Antibody Fv variants against a Nocardioides monooxygenase

The target is an antibiotic biosynthesis monooxygenase from an unclassified Nocardioides.

Target sequence: MLVVNRFRVSEHDVASFRARVEEAHALLAACAGYVEGTVGRNVDQPDLWLLTTRWANVGSYRRALSSYDVKLGAWELLGTALDEPSAYEVVEPGGELNEPLARET

Starting Fv, numbered sequentially along each chain (H: heavy, L: light; target residues take no prefix): VH: QVQLVQSGAEVKKPGSSVKVSCKASGGNYRFFAYSWVRQAPGQGLEYLGWIIPFDDETKYNEKFKGRVTITADKSTSTAYMELSSLRSEDTAVYYCARNGKAGDPGDNALAYWGQGTMVTVSS VL: DVVMTQSPLSLPVTLGQPASISCRSSQSLLRSNGDTALYWFQQRPGQSPRRLIYKASNRLSGVPDRFSGSGSGTDFTLKISRVEAEDVGVYYCMQSLQHPYTFGQGTKLEIK

Predicted starting complex, target first:
């Protein structure tokens, strides 16, 4: 399970954004099923940042985002991300794709 | 900048249902609470309930006792409010509103408002 | 439900004079984190409500400084230091401590 959140960050907000994304990342990293994560800055558009995280499965990711500490400490930051799909299945070379989930699940 | 754009006015008969939409833009849709508030002509404001689209967690005002359903479509960033078994006293302007605090409907409550949707219930 | 009681319900004011609106809750609106779950809204004729004051006393960006909120516990006041013609409308207090969130009856401000 791969999650990608992208952010537009003005030059004036970089220091505060870095502190906030590091705190959000630390809270996520403390959750069960967390595998790894990275904060990045686009090399061509320096106001474009990302937080990527990997999870054992969709369930562990959803439980992490629903936890009390993550709601309190990370949803503010995640709420400033660009309004776009963020959750991806990991596609391995030669691997089978999962069937699309029903919309109500 | 957060914007909430609601569907157009509706005229309904008693006993039918109405579904009002609220399309959100200018922020990450799924982590904020979207509330519904109504105002009958010449009357005050009445709170109906809220939804957080991330997990579809909802709360309803018990006054409406199963007649109100609030849903969210994350793919279109649109919240919906459906009111069933309509009565003439349900004639009102229906507003959607978003809070300012991610994950907490009661914190920084009702920060941004839609333009309102007039629903007229007439026999 | 938490009952919110406003007074007065009708407030005719001379242009340039102060106005004061009272709101009382049936129970304390103080949260455990120290925030007060009280909000003030303005509704101009024919418009959607807009928020003026959040957490009892914090004025929103873009709200004129002639508006101020005060109070604690169960007793709250919205003040307008000098009423202008554009202030005509209905003012509501609201609590967000307990579901369902509830509004006061509204105070209609008019220029006399």

All structures and binding effects below are computed predictions, not measurements.

(1) Phenylalanine in place of H:Tyr29, in CDR-H1, is likely an improvement. The starting Fv cannot be placed reliably on the target, whereas this candidate settles into position, with the backbone of H:Phe29 hydrogen-bonded to Asp83. Tyrosine has the same backbone, so removing the hydroxyl probably helps indirectly, perhaps by letting the loop sit better. This candidate becomes the template, the best design so far and the basis for further mutations.

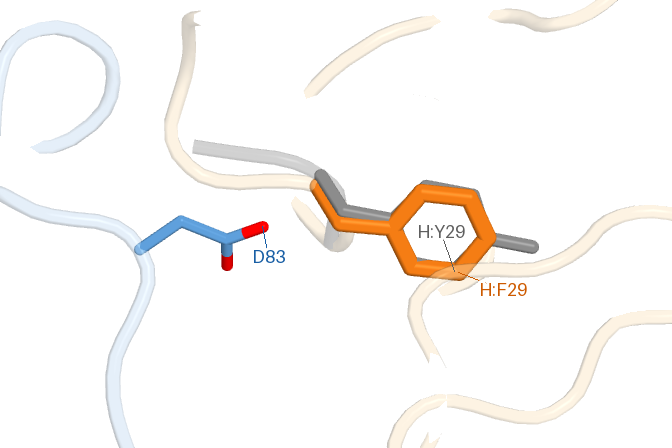
Phenylalanine in place of H:Tyr29 beside Asp83, with the old side chain gray, the new one orange and the target blue. Dashes in these pictures mark polar contacts in a single prediction; the description keeps to bonds found in a majority of the models.

(2) Aspartate in place of L:Leu60, in CDR-L2, is predicted to rank above the template. Neither residue makes lasting contact with the target, so the interface contacts do not explain the gain. The mutation is carried forward.

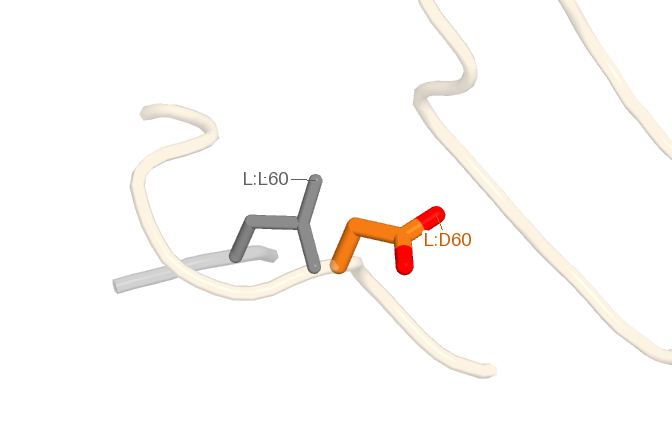
Aspartate in place of L:Leu60, with no target residue near enough to show.

(3) For the candidate with serine in place of H:Ala102, in CDR-H3, we expect weaker binding than the template's. Serine keeps alanine's packing against Trp75 and adds hydrogen bonds to the backbone of Trp75 and Glu76, but neighboring H:Lys101 loses its salt bridge to Glu76. The new bonds may not repay that loss and the cost of stripping water from a hydroxyl. Alanine stays.

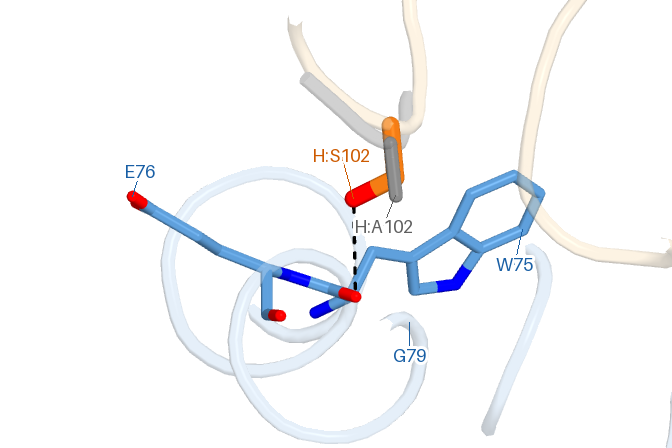
Serine in place of H:Ala102, with target Trp75, Glu76 and Gly79.

(4) With leucine in place of H:Asn28, in CDR-H1, the Fv is expected to bind far less tightly. Asparagine hydrogen-bonds to the backbone of Leu78 and rests against Gly79, with which it also shares a backbone-to-backbone hydrogen bond. The leucine candidate has no dependable placement, plausibly because a hydrocarbon of similar size cannot supply the amide's hydrogen bond. The mutation is dropped.

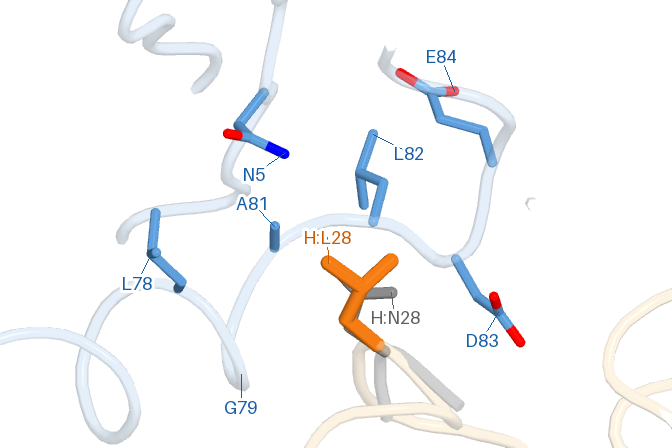
Leucine in place of H:Asn28, among target residues including Leu78, Gly79, Ala81 and Asp83.

(5) For isoleucine in place of H:Phe31, in CDR-H1, the computed call is much worse. The phenyl ring lies against Leu65, Trp75, Leu78 and Gly79, a largely nonpolar helical patch, and with isoleucine the binding mode becomes uncertain. Hydrophobicity alone seems insufficient, since a short branched side chain lacks the ring's reach and flat face. Phenylalanine is retained.

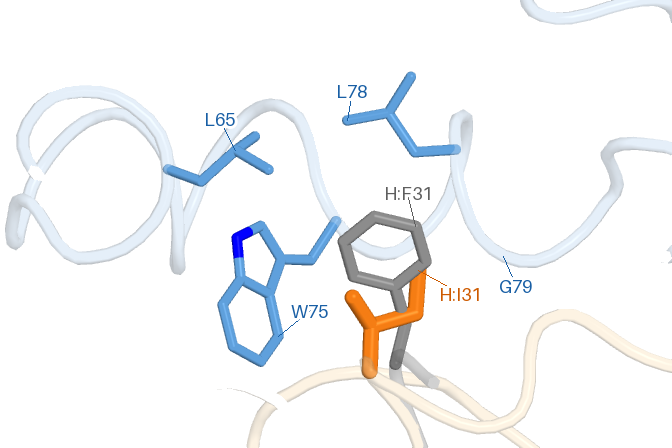
Isoleucine in place of H:Phe31, with target Leu65, Trp75, Leu78 and Gly79.

(6) Versus the template, the candidate with lysine in place of H:Arg30, in CDR-H1, is predicted to bind about equally well. Arginine only grazes Glu84 and Ser86, and lysine brushes Tyr61 and Ser86. Exchanging one long positive side chain for another appears to matter little where contact is so light. The template keeps arginine.

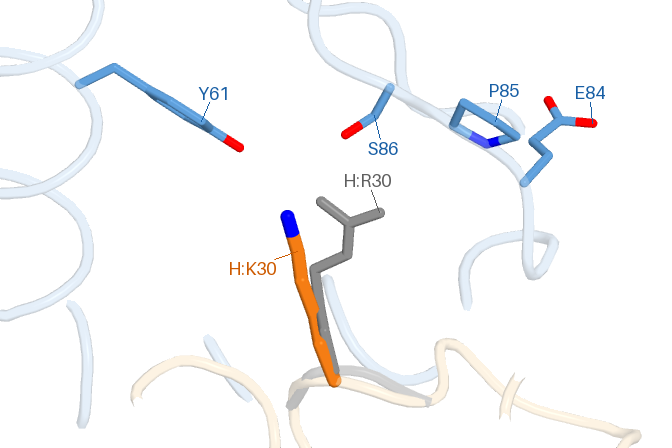
Lysine in place of H:Arg30, with target Tyr61, Glu84, Pro85 and Ser86.

(7) Lysine in place of H:Gly27, in CDR-H1, is likely a major setback. Glycine makes only glancing contact with Gly79, Ala81 and Asp83, yet the lysine candidate finds no well-defined position on the target. Those faint contacts hardly explain the loss; glycine's backbone freedom may help position H:Asn28 and H:Phe29. Glycine stays.

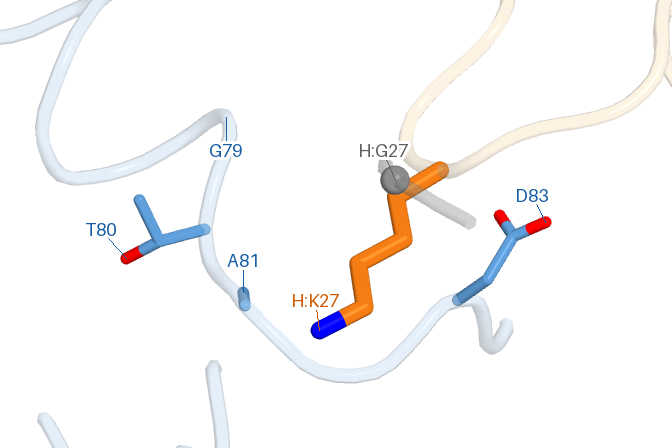
Lysine in place of H:Gly27, with target Gly79, Thr80, Ala81 and Asp83.

(8) Modeling histidine in place of H:Ala102 puts the candidate far below the template. Alanine's methyl group sits against Trp75, whereas histidine yields no trustworthy complex. Together with the serine result, this suggests a snug site suited to a small nonpolar side chain. The template is unchanged.

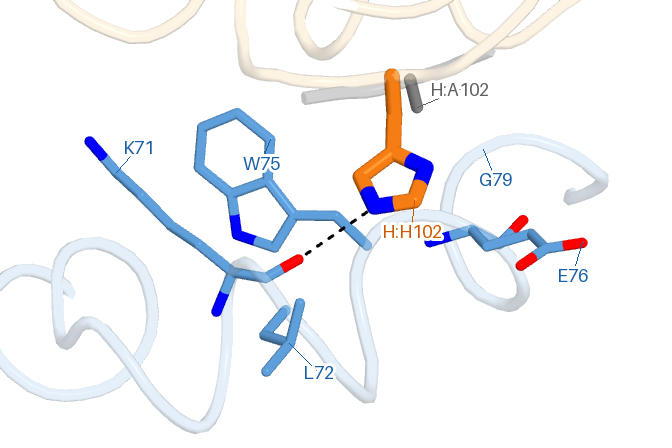
Histidine in place of H:Ala102, with target Lys71, Leu72, Trp75, Glu76 and Gly79.

(9) For tryptophan in place of H:Gly27, we expect weaker binding than the template's. Where glycine only skims the surface, tryptophan packs against Asp83, Glu84 and Pro85, and its backbone and that of H:Gly26 hydrogen-bond to Asp83. However, H:Phe29 loses its own bond to Asp83, and H:Asn28 trades its original hydrogen bonds for new ones to the backbone of Gly79 and Ala81. The added contact apparently comes at the price of a less favorable loop arrangement, and glycine is again kept.

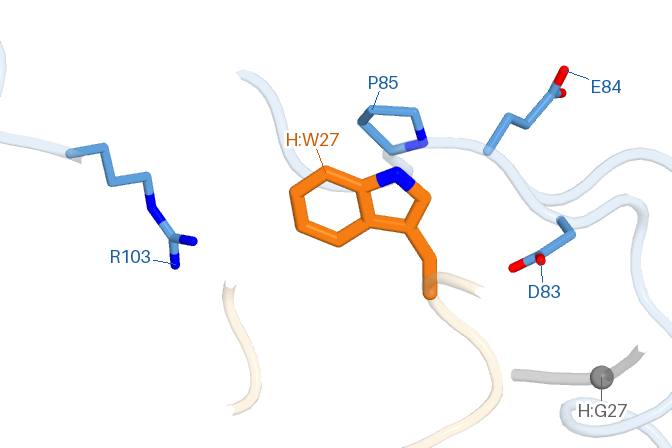
Tryptophan in place of H:Gly27, with the old binder overlaid on the new pose near target Asp83, Glu84, Pro85 and Arg103.

(10) With threonine in place of H:Phe32, in CDR-H1, the Fv is expected to bind less tightly. The ring covers Gly79, while threonine makes no consistent contact. H:Phe31 also loses Leu65, and both H:Phe29 and framework H:Ser77 lose their hydrogen bonds to Asp83. The ring may therefore brace the surrounding interface, and it remains in the template.

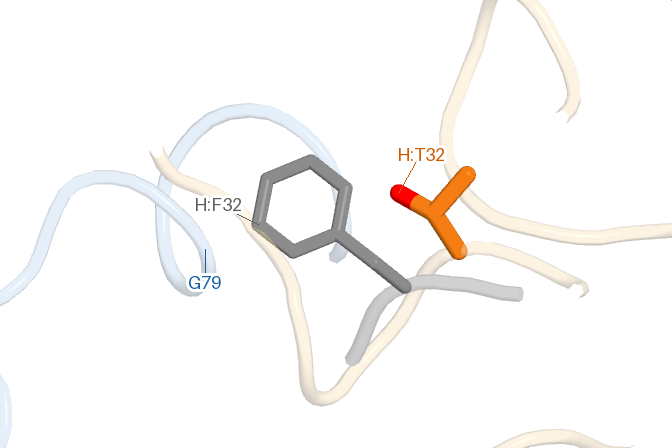
Threonine in place of H:Phe32, with target Gly79.

(11) For tryptophan in place of H:Phe54, in CDR-H2, the computed call is better. Tryptophan preserves the packing against Leu65 and Trp75, extends it to Tyr61 and hydrogen-bonds to Ser66. The indole seems well matched to a nonpolar patch with a polar rim, offering both a broader face and an NH donor. This candidate becomes the template.

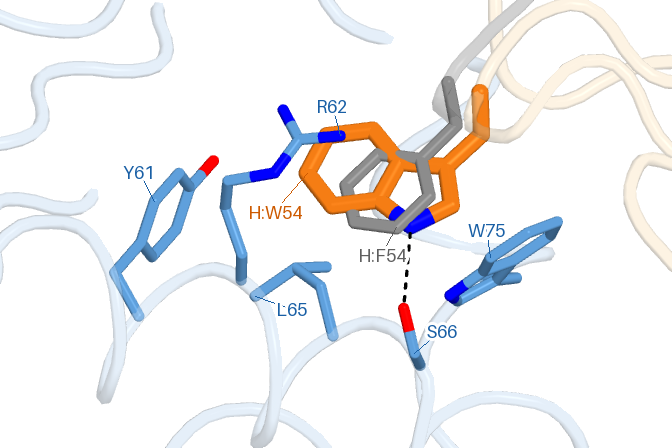
Tryptophan in place of H:Phe54, with target Tyr61, Arg62, Leu65, Ser66 and Trp75.

(12) Versus the template, the candidate with histidine in place of H:Phe31 is predicted to be a much weaker binder. Phenylalanine's seat on Leu65, Trp75, Leu78 and Gly79 gives way to an uncertain placement of the Fv. Histidine is flat but smaller and polar, and isoleucine is nonpolar but branched, so the site appears to need both ring shape and hydrophobicity. Phenylalanine stays.

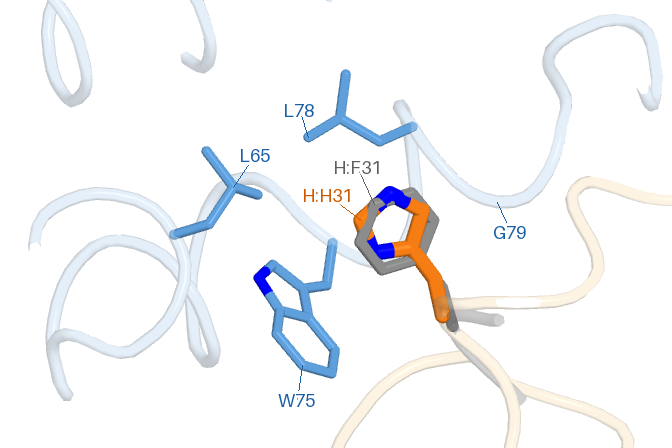
Histidine in place of H:Phe31, with target Leu65, Trp75, Leu78 and Gly79.

(13) Threonine in place of H:Ile52, in CDR-H2, is likely a large setback. Isoleucine leans on Trp75, and with threonine no reliable binding mode emerges. Threonine keeps the branching but is shorter and bears a hydroxyl, which probably weakens the nonpolar enclosure around the target's indole. The mutation is discarded.

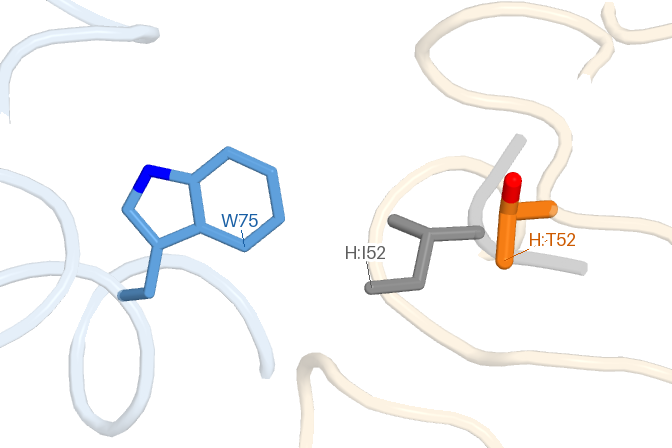
Threonine in place of H:Ile52, with target Trp75.

(14) Modeling phenylalanine in place of H:Asp104, in CDR-H3, puts the candidate above the template. Aspartate has no persistent partner on the target, whereas phenylalanine packs against Tyr68, Lys71 and Leu72. An aromatic ring, a lysine's hydrocarbon stem and a leucine plausibly suit a phenyl group better than a carboxylate. The mutation joins the template.

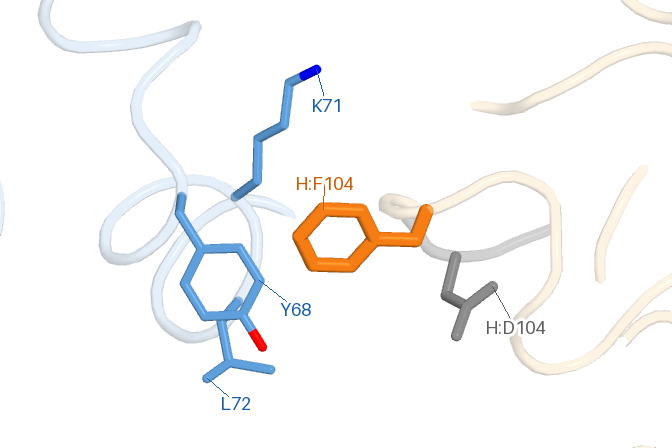
Phenylalanine in place of H:Asp104, with target Tyr68, Lys71 and Leu72.

(15) For valine in place of H:Phe104, we expect far weaker binding than the template's. Steady contact with Tyr68, Lys71 and Leu72 disappears, and H:Asn28 no longer packs against Ala81. Valine is nonpolar but presumably too short to reach the patch, and it is not adopted.

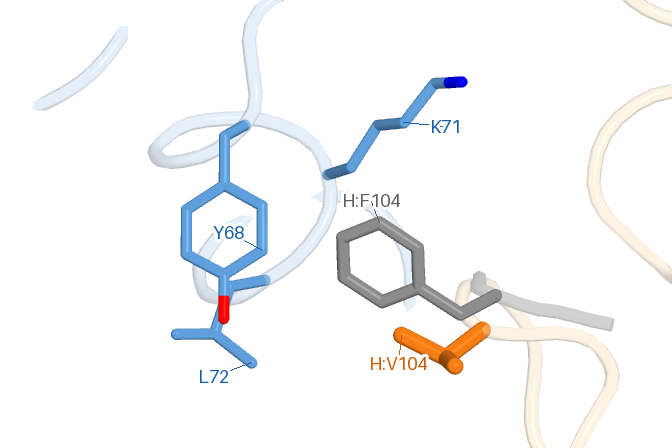
Valine in place of H:Phe104, with target Tyr68, Lys71 and Leu72.

(16) With tyrosine in place of H:Phe104, the Fv is expected to bind far less tightly. The ring still meets Tyr68 and Lys71 but loses Leu72, and H:Asn28 again loses Ala81. Accommodating the hydroxyl may shift the ring off the leucine, although these modest changes only partly explain so large a drop. Phenylalanine is kept.

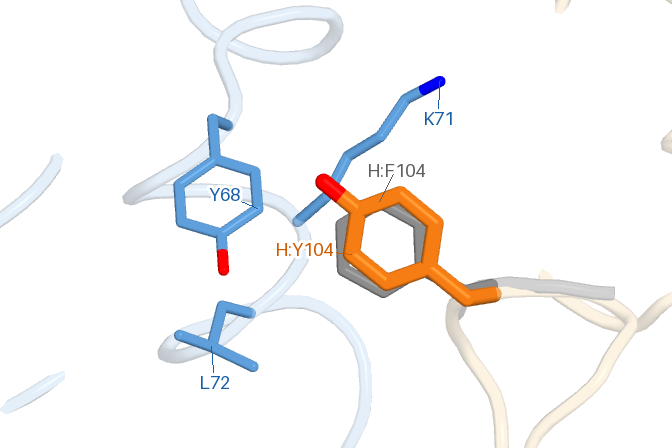
Tyrosine in place of H:Phe104, with target Tyr68, Lys71 and Leu72.

The best design overall is candidate 14, which combines H:Phe29, L:Asp60, H:Trp54 and H:Phe104. It ranks far above the starting Fv, and its interface is predicted with confidence.

Final sequence: VH: QVQLVQSGAEVKKPGSSVKVSCKASGGNFRFFAYSWVRQAPGQGLEYLGWIIPWDDETKYNEKFKGRVTITADKSTSTAYMELSSLRSEDTAVYYCARNGKAGFPGDNALAYWGQGTMVTVSS VL: DVVMTQSPLSLPVTLGQPASISCRSSQSLLRSNGDTALYWFQQRPGQSPRRLIYKASNRDSGVPDRFSGSGSGTDFTLKISRVEAEDVGVYYCMQSLQHPYTFGQGTKLEIK

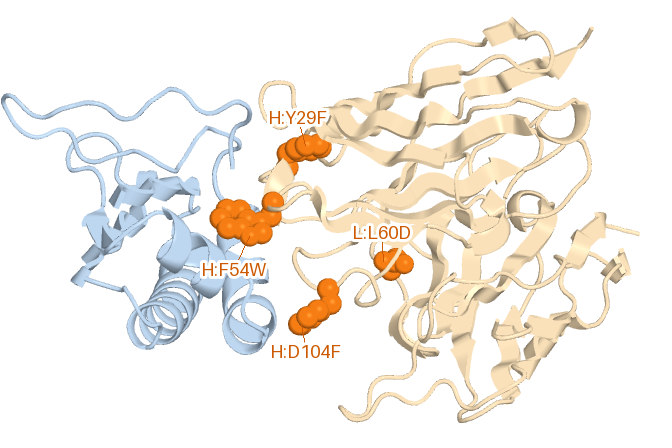
The final complex, with the target pale blue, the binder pale orange and side chains that differ from the start as orange spheres.

Against this target, the predictions favor a heavy-chain interface that covers the helical surface around Trp75 with nonpolar side chains: a phenyl ring at H:Phe31, an aliphatic group at H:Ile52, a methyl at H:Ala102 and an indole at H:Trp54 that also bonds to Ser66. Phenyl rings at H:Phe32 and H:Phe104 extend the cover to Gly79 and to Tyr68, Lys71 and Leu72. In CDR-H1, they also favor flexible H:Gly27, the amide of H:Asn28 for bonding to the target backbone, and H:Phe29 over tyrosine. L:Asp60 is preferred to leucine despite having no steady contact.

Polar contacts complete the modeled interface, though most are untested by mutation. H:Lys101 and H:Asp56 form salt bridges to Glu76 and Arg103, respectively, H:Ser77 bonds to Asp83, and framework H:Lys74 bonds to the backbone of Glu104 while lying near the like charge of Arg103. H:Arg30 reaches the backbone of Thr105 in the final design, although lysine does about as well on an earlier template.

The predictions argue against shrinking the nonpolar contact residues, introducing hydroxyls or histidine among them, removing the H:Asn28 amide, or putting a large side chain at H:Gly27. Extra contacts appear worthwhile only when the existing ones survive.